Student: One tryptophan in the second binding loop of this nanobody catches my eye, because it touches more of the target than any other residue. The target is a bacterial FliG C-terminal domain-containing protein; FliG is part of the rotor of the flagellar motor. Here are the two chains, each numbered straight along the sequence shown.
Target: NTAIQEILKRADKKALTLALKGADDELKEKFFSNMSKRGVEAMKEEMEFMGPVKLKDVEKAQHEIVEIVRELDSE
Starting nanobody: QVQLQESGGGLVQAGGSLRLSCAASGSTSSILEMGWYRQAPGKQRELVAVIVPPWTSYADSVKGRFTISRDNAKNTVYLQMDSLRPEDTAVYYCNAGVPGSSGPEYWGQGTQVTVSS

Backbone model:
């Protein structure tokens, strides 16, 4: 929906990729439904490039995404 | 509807650079992804680069030489083409897609890029 589309436009590439790598299936599906097949493949390429990641980095990235959501709510 | 207008094509010597622009107008709020394809004579149209914020993807043949970028305020996407080669000669098409689409829904008319040796 509109909020997810704004997150896609505002988020840092590395942060969003990390956040989605650690996200549950329900949340991933919400993002995927707002993306084309080309977009999902581009994201998967970035995930593979990252390789294994640390949980604390995923959690930090998810916090960054939540902050974008808070900014959208205040606008 | 969305209309796409390319500019910046032309003739350039090998090793040179060009910057293509593609401005989107109309009902642009639904546009999420934008990109570039090219078609050389006698060949199928091929993907060159695409931006689906915040991610980008490039064809292997252009990685390291071409850079796609987007100005969301102007609804304009750019393709910076450096270290051009004669095999980059083609008509370059801008395209755009909406969320959840199976592929590009909108296409520009194309701009000719010719790279001479």
């Amino acid at each position: 929906n509109t909020a997810i589309q704004e997150i896609l436009k505002r988020a840092d590439k590395k942060a969003l990729t990390l956040a989605l790598k650690g996200a549950d299936d329900e949340l991933k599906e919400k993002f995927f439904s707002n993306m084309s097949k080309r977009g999902v493949e581009a994201m998967k390429e970035e995930m593979e490039f990252m390789g294994p990641v640390k949980l604390k980095d995923v959690e930090k990235a998810q916090h960054e995404i939540v902050e974008i959501v808070r900014e959208l709510d205040s606008e | 509807q969305v209309q796409l207008q390319e500019s910046g094509g032309g003739l350039v010597q090998a090793g040179g650079s060009l910057r293509l622009s593609c401005a989107a107008s109309g009902s642009t709020s639904s546009i999420l992804e934008m990109g570039w394809y090219r078609q050389a004579p006698g060949k199928q149209r091929e993907l060159v680069a695409v931006i689906v914020p915040p991610w980008t993807s490039y064809a292997d043949s252009v990685k390291g030489r071409f850079t796609i970028s987007r100005d969301n305020a102007k609804n304009t996407v750019y393709l910076q083409m450096d270290s051009l080669r004669p095999e980059d000669t083609a008509v370059y098409y801008c395209n755009a897609g909406v969320p959840g689409s199976s592929g590009p829904e909108y296409w520009g008319q194309g701009t000719q890029v010719t790279v001479s040796s």

Tutor: That tryptophan is Trp55, in CDR2. In the model it lies against the target's Leu8, Lys13, Leu16, Leu20, Met35, Ala42, Met43 and Glu46, and hydrogen-bonds to Thr17. Around it, CDR1 offers Leu32 and Glu33, CDR2 also offers Val50, Val52 and Pro54, and CDR3 reaches the target too. Remember that nothing here is measured: the interfaces are modelled, and effects on binding are predicted by scoring them. The starting nanobody is our first reference.

Student: Then take the first mutant, Trp55 to Thr. What is the expected binding outcome?

Tutor: Likely impaired relative to the reference. The tryptophan's broad contact is gone, and the model finds no reliable placement for Thr55. A plausible reason is that a small, partly polar side chain can't replace a large aromatic one among the target's Leu8, Leu16 and Met43. Trp55 stays.

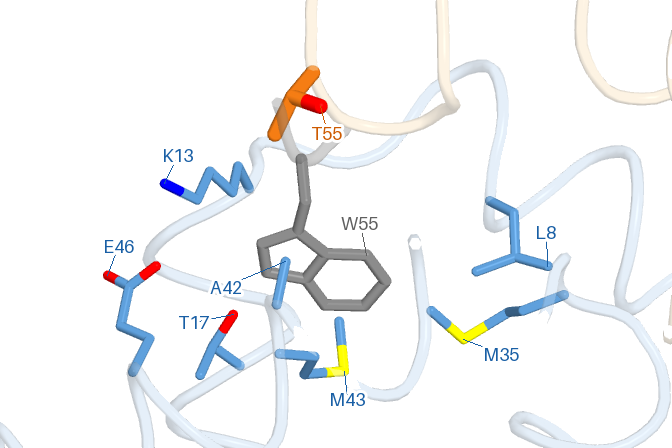
Trp55 to Thr, with the old side chain in gray, the new one in orange and the target's Leu8, Lys13, Thr17, Met35, Ala42, Met43 and Glu46 in blue. The close-ups each come from a single predicted structure, whose polar contacts are dashed; some don't hold up in repeat predictions, and the text doesn't count them.

Student: What about Trp55 to Phe? Does that change make the nanobody bind better?

Tutor: Yes, binding is predicted to go up. Phe55 keeps the target's Lys13, Ala42 and Met43 but gives up the other contacts, including the hydrogen bond to Thr17. Nearby, Leu32 now meets Met35 instead of Lys9, while Glu33 shifts from Arg38 towards Ser36. The contact list alone doesn't explain the gain; perhaps a smaller, purely nonpolar ring suits this spot. Phe55 is carried into the new reference.

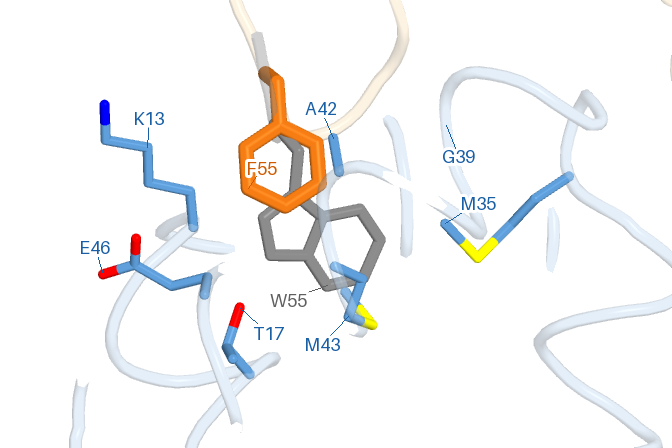
Trp55 to Phe, shown with the target's Lys13, Thr17, Met35, Gly39, Ala42, Met43 and Glu46.

Student: Now Phe55 to Tyr, which adds just a hydroxyl. Stronger binder, weaker binder or no change?

Tutor: Weaker binder, by prediction. Tyr55 still touches the target's Lys13, Ala42 and Met43, and even gains hydrogen bonds to Thr17 and to the backbone of Met43. Those extra bonds don't account for a loss. One inference is that burying a polar hydroxyl here costs more than the bonds return. Phe55 stays.

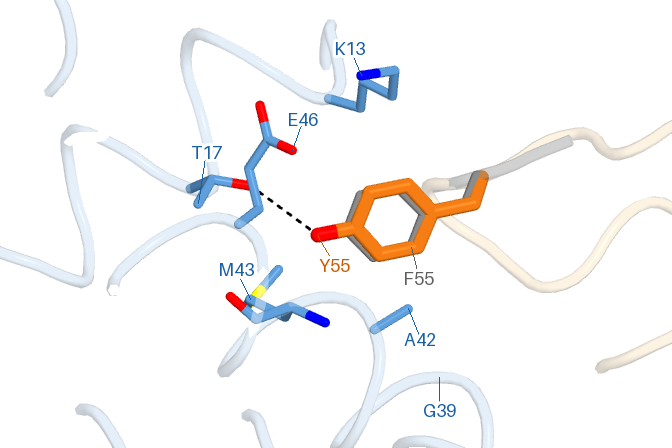
Phe55 to Tyr, shown with the target's Lys13, Thr17, Gly39, Ala42, Met43 and Glu46.

Student: Next, Val50 to Leu, also in CDR2. What is expected?

Tutor: Likely impaired relative to the reference. Both Val50 and Leu50 only graze the target's Arg38, so the longer side chain buys nothing there. Meanwhile the neighbouring Val52 loses its own contact with Arg38. The extra bulk may disturb the loop, though that is a guess. Val50 stays.

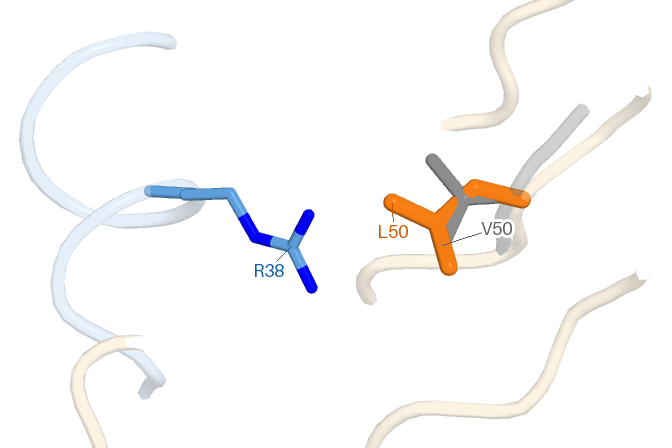
Val50 to Leu, shown with the target's Arg38.

Student: In CDR1, does Glu33 to Asp make the nanobody bind better? It keeps the negative charge but shortens the side chain.

Tutor: Yes, better binding is predicted. Glu33 had a hydrogen bond to the target's Ser36 and a salt bridge with Arg38, and Asp33 keeps both while making less close contact with Ser36. The shorter acid may simply fit more comfortably while holding the same polar partners. Asp33 joins Phe55 in the new reference.

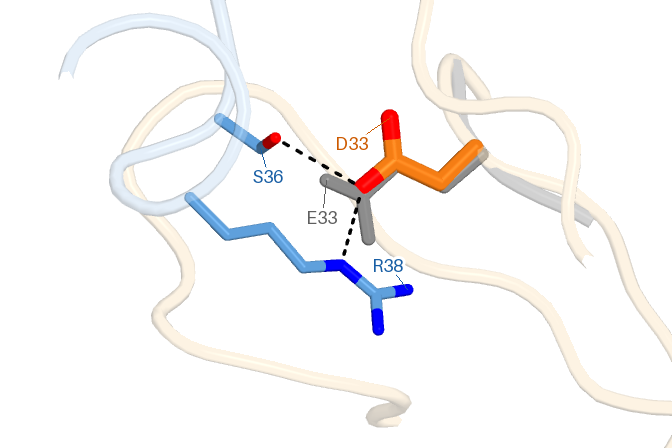
Glu33 to Asp, shown with the target's Ser36 and Arg38.

Student: On to CDR3, and Gly100 to Gln. Which bin?

Tutor: No change, by prediction. Gly100 pairs with the target's Met35, backbone to backbone, and Gln100 keeps that bond. Its side chain adds a hydrogen bond to the backbone of Ser33, but the addition doesn't show up as a predicted gain. Perhaps the new bond only offsets the cost of ordering a long, flexible side chain. The reference keeps Gly100.

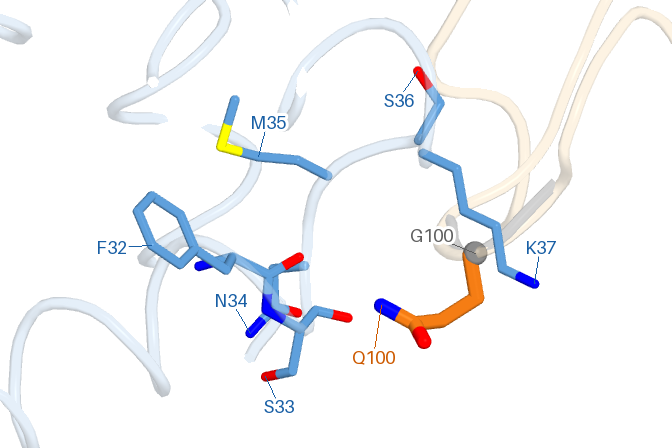
Gly100 to Gln, shown with the target's Phe32, Ser33, Asn34, Met35, Ser36 and Lys37.

Student: And Pro54 to Met, beside Phe55 in CDR2?

Tutor: Likely much impaired relative to the reference. Pro54 rests against the target's Lys13, Leu16 and Met43, whereas the model can't settle on a position for Met54. Both residues are nonpolar, so polarity isn't the difference. Proline's rigidity may help hold the loop, where methionine is flexible. Pro54 stays.

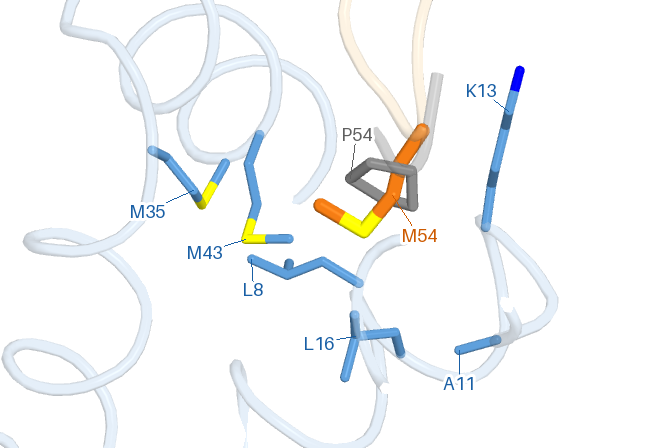
Pro54 to Met, shown with the target's Leu8, Ala11, Lys13, Leu16, Met35 and Met43.

Student: Back at position 100, does Gly100 to Leu improve binding?

Tutor: No, binding is predicted to be far worse. Leu100 keeps the backbone bond to the target's Met35 and leans on Lys37. Tyr37 and Asn95 of the nanobody gain hydrogen bonds to Arg38, Phe55 reaches Glu46, and Arg70 is no longer close to the like-charged Lys9. Against all that, Ser101 loses its backbone bond with Lys37. That loss may matter most, with the bulky leucine pushing the strand out of register. Gly100 stays.

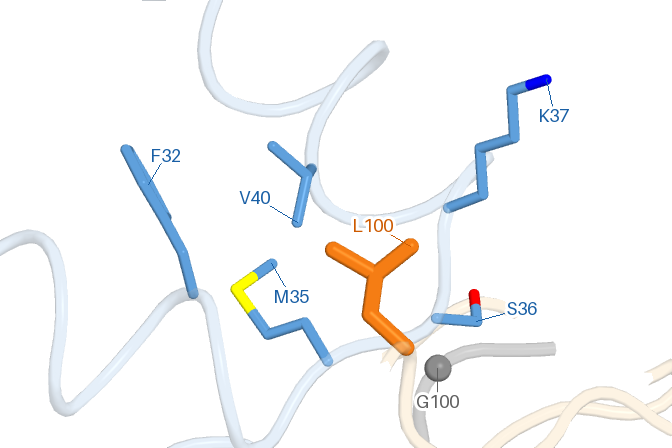
Gly100 to Leu, shown with the target's Phe32, Met35, Ser36, Lys37 and Val40.

Student: Pro53 to Tyr swaps a compact ring for a large aromatic one. Where does that mutant fall?

Tutor: Weaker binder, and by a wide margin in the prediction. Pro53 sits against the target's Leu8 and Lys9, but Tyr53 has no dependable placement in the model. It may be too large for the space the proline fills. Pro53 stays.

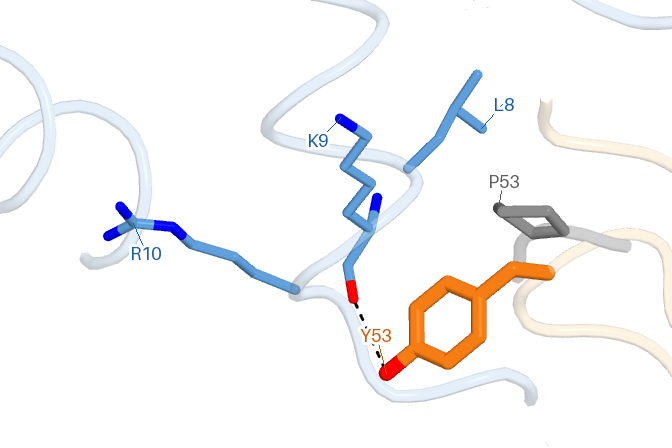
Pro53 to Tyr, shown with the target's Leu8, Lys9 and Arg10.

Student: What should we expect from Val52 to Ser, trading a nonpolar side chain for a small polar one?

Tutor: Likely improved relative to the reference. Ser52 still lies against the target's Arg38, as Val52 did, although Asp33 loses its salt bridge with that same arginine. The contacts don't explain the gain. A small polar group may simply be better company for a charged side chain. The new reference carries Ser52 along with Asp33 and Phe55.

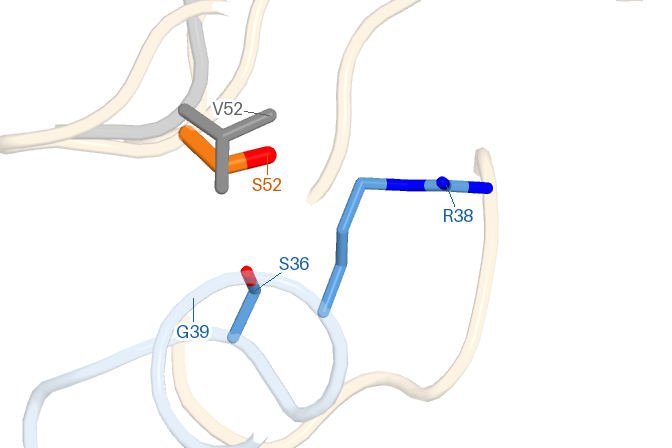
Val52 to Ser, shown with the target's Ser36, Arg38 and Gly39.

Student: Does Ser57 to Leu, at the far end of CDR2, make the nanobody bind better?

Tutor: No, it is predicted to bind worse. Ser57 has no steady contact with the target, and Leu57 only brushes Arg38 and Ala42. Asp33 regains its salt bridge with Arg38, Tyr37 bonds to Arg38 and Ser52 bonds to Ser36, but Ser52 leaves Arg38. On paper that looks like a fair trade, so the contacts leave the loss unexplained. Ser57 stays.

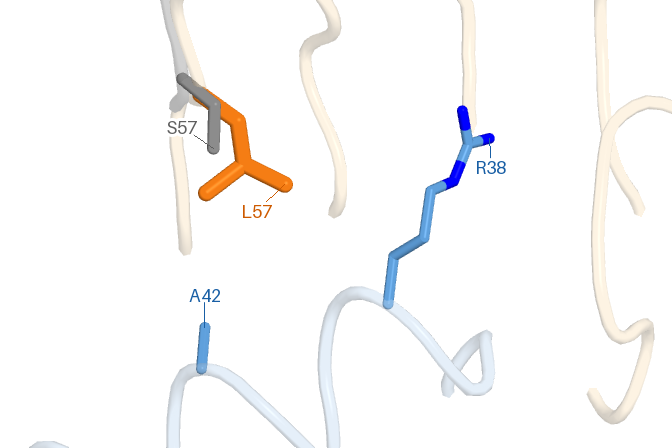
Ser57 to Leu, shown with the target's Arg38 and Ala42.

Student: Pro53 to Val is closer in size to the original. Stronger, weaker or unchanged?

Tutor: Weaker binder, again by a large predicted margin. Pro53's contact with the target's Leu8 and Lys9 is not reliably replaced, since Val53 has no trustworthy position in the model. Valine is nonpolar and similar in bulk, so what it lacks may be proline's rigid ring. Pro53 stays.

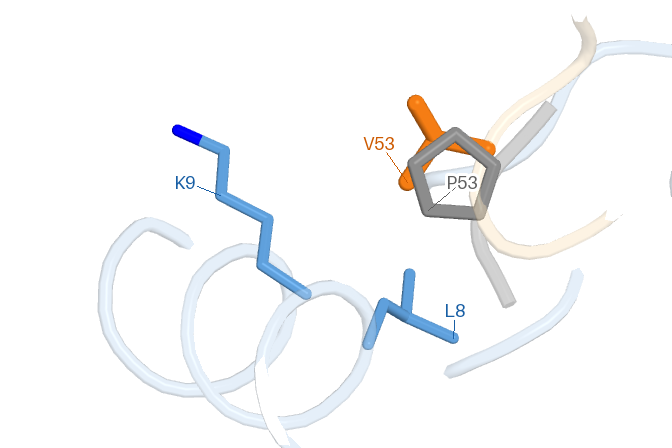
Pro53 to Val, shown with the target's Leu8 and Lys9.

Student: And Leu32 to Lys, in CDR1?

Tutor: Likely far weaker than the reference. Leu32 nestles against the target's Gln5 and Met35, and Lys32 finds no settled place. A positive charge is a poor stand-in for a greasy side chain beside Met35, and the target's own Lys9 is nearby to repel it. Leu32 stays.

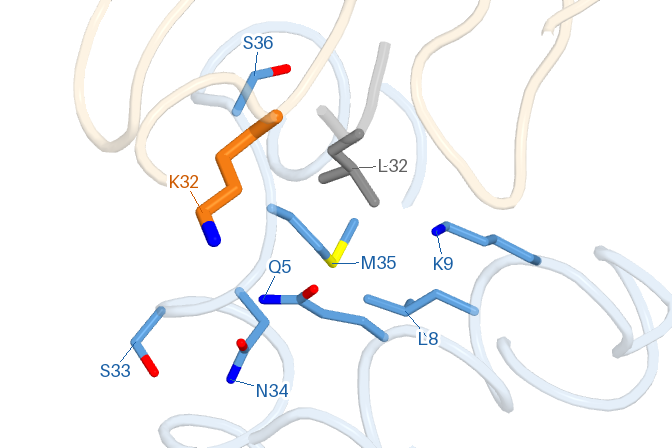
Leu32 to Lys, shown with the target's Gln5, Leu8, Lys9, Ser33, Asn34, Met35 and Ser36.

Student: Gly100 to Ala adds only a methyl group. Does it help?

Tutor: No, binding is predicted to drop sharply. The backbone bond to the target's Met35 disappears, and Ala100 merely skims Lys37. Pro99 leaves Asn34 and Ser52 leaves Arg38. Leu32 gains Asn34, Asp33 and Tyr37 gain Arg38, and Arg70 moves away from Lys9, yet none of this compensates. Size alone can't be the rule, since the larger glutamine was tolerated. What fits all three mutants is that glutamine kept both backbone bonds, at 100 and 101, while leucine and alanine each lost one. Gly100 stays.

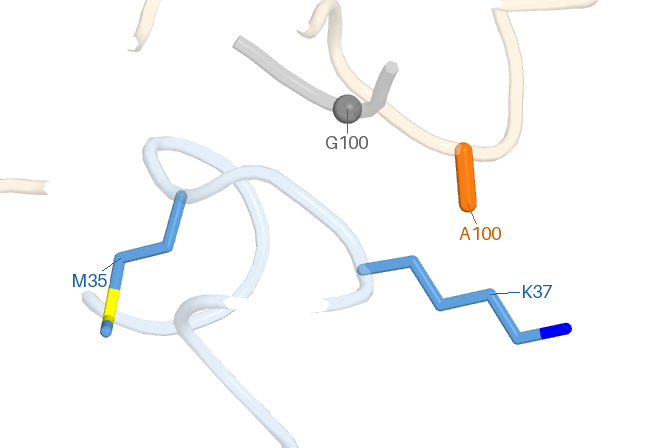
Gly100 to Ala, shown with the target's Met35 and Lys37.

Student: Then Ser101 to Asp, which puts a negative charge near a lysine. Which bin?

Tutor: Weaker binder, by prediction. Ser101 shares a backbone bond with the target's Lys37; Asp101 loses it and only glances against that lysine. Pro54 also lets go of Leu16. Opposite charges might have been expected to help, but here they don't seem to make up for the lost backbone bond. Ser101 stays.

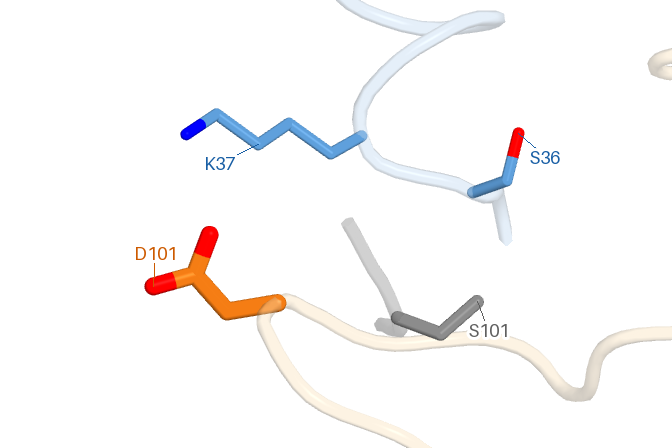
Ser101 to Asp, shown with the target's Ser36 and Lys37.

Student: What is expected of Pro53 to Gln?

Tutor: Likely impaired, and heavily, relative to the reference. Gln53 has only a faint touch on the target's Leu8 and Lys9, and the whole nanobody settles differently. Leu32 trades Met35 for Ser36, Asp33 draws closer to Ser36 and Arg38, Ser52 loses Arg38 and Pro54 loses Met43. A flexible polar chain seems a poor substitute for a rigid nonpolar one. Pro53 stays.

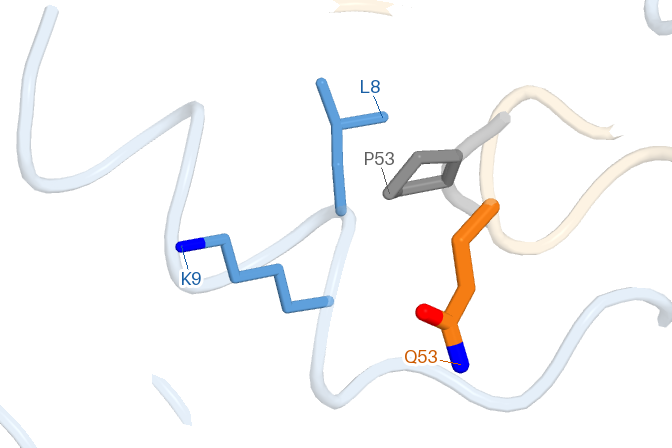
Pro53 to Gln, shown with the target's Leu8 and Lys9.

Student: Does Ser52 to Pro make the nanobody bind better?

Tutor: No, worse binding is predicted. Pro52 keeps the target's Arg38 and adds Gly39, so contact isn't what is missing. Proline is nonpolar, as valine was, and serine is predicted to beat both, which fits a preference for a small polar group here. Ser52 stays.

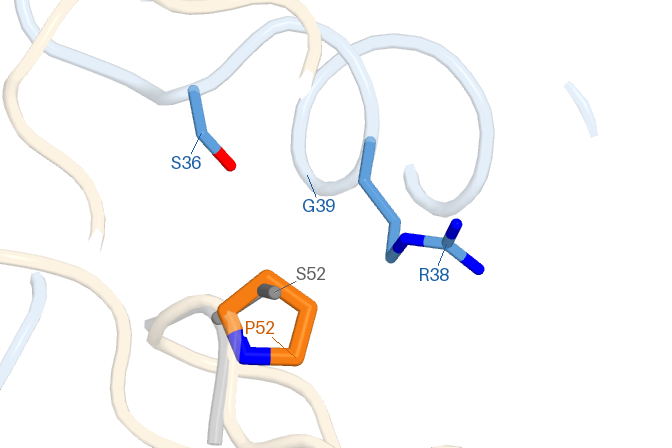
Ser52 to Pro, shown with the target's Ser36, Arg38 and Gly39.

Student: So which design ends up as the overall best?

Tutor: The reference carrying Glu33 to Asp, Val52 to Ser and Trp55 to Phe. It is predicted to bind far better than the starting nanobody, though whether it really binds is unknown.
Final nanobody: QVQLQESGGGLVQAGGSLRLSCAASGSTSSILDMGWYRQAPGKQRELVAVISPPFTSYADSVKGRFTISRDNAKNTVYLQMDSLRPEDTAVYYCNAGVPGSSGPEYWGQGTQVTVSS

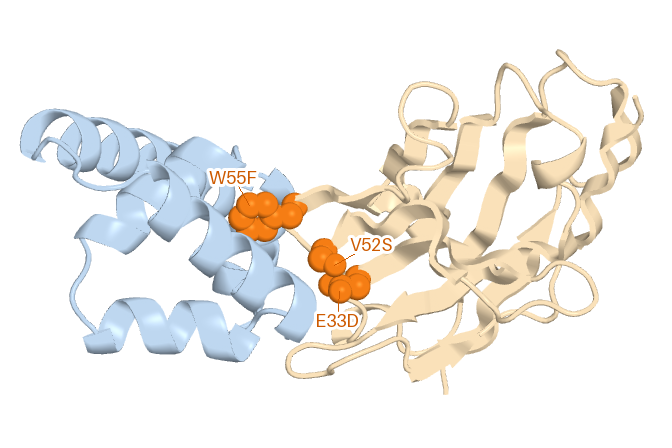
The whole final complex, with the target in pale blue, the nanobody in pale orange and the side chains that differ from the start as orange spheres.

Student: What does this target want from a binder, then?

Tutor: The predictions favor a nonpolar CDR2 tip on the target's helices. Position 55 wants an aromatic side chain without a polar group: phenylalanine ranks above tryptophan and tyrosine, and threonine fails to hold on. Prolines are favored at 53, against Leu8 and Lys9, and at 54, against Lys13, Leu16 and Met43. Every replacement tried there, three at 53 and one at 54, is predicted to be far worse.

In CDR1, position 32 favors a nonpolar leucine near Met35 and not a lysine, and position 33 favors a short acid that bonds to Ser36. Its salt bridge with Arg38 seems optional, since it is absent from the best model. Near Arg38, position 52 favors small and polar, while leucine does not help at 50 or 57.

In CDR3, protect the backbone bonds from 100 to Met35 and from 101 to Lys37. Glycine or glutamine is tolerated at 100, but alanine and leucine are not. Finally, avoid judging a change by counting contacts: Tyr55 gains hydrogen bonds and is still predicted to bind worse. One weak point remains, Arg70 sitting close to the target's like-charged Lys9, and no change at that position has been tried.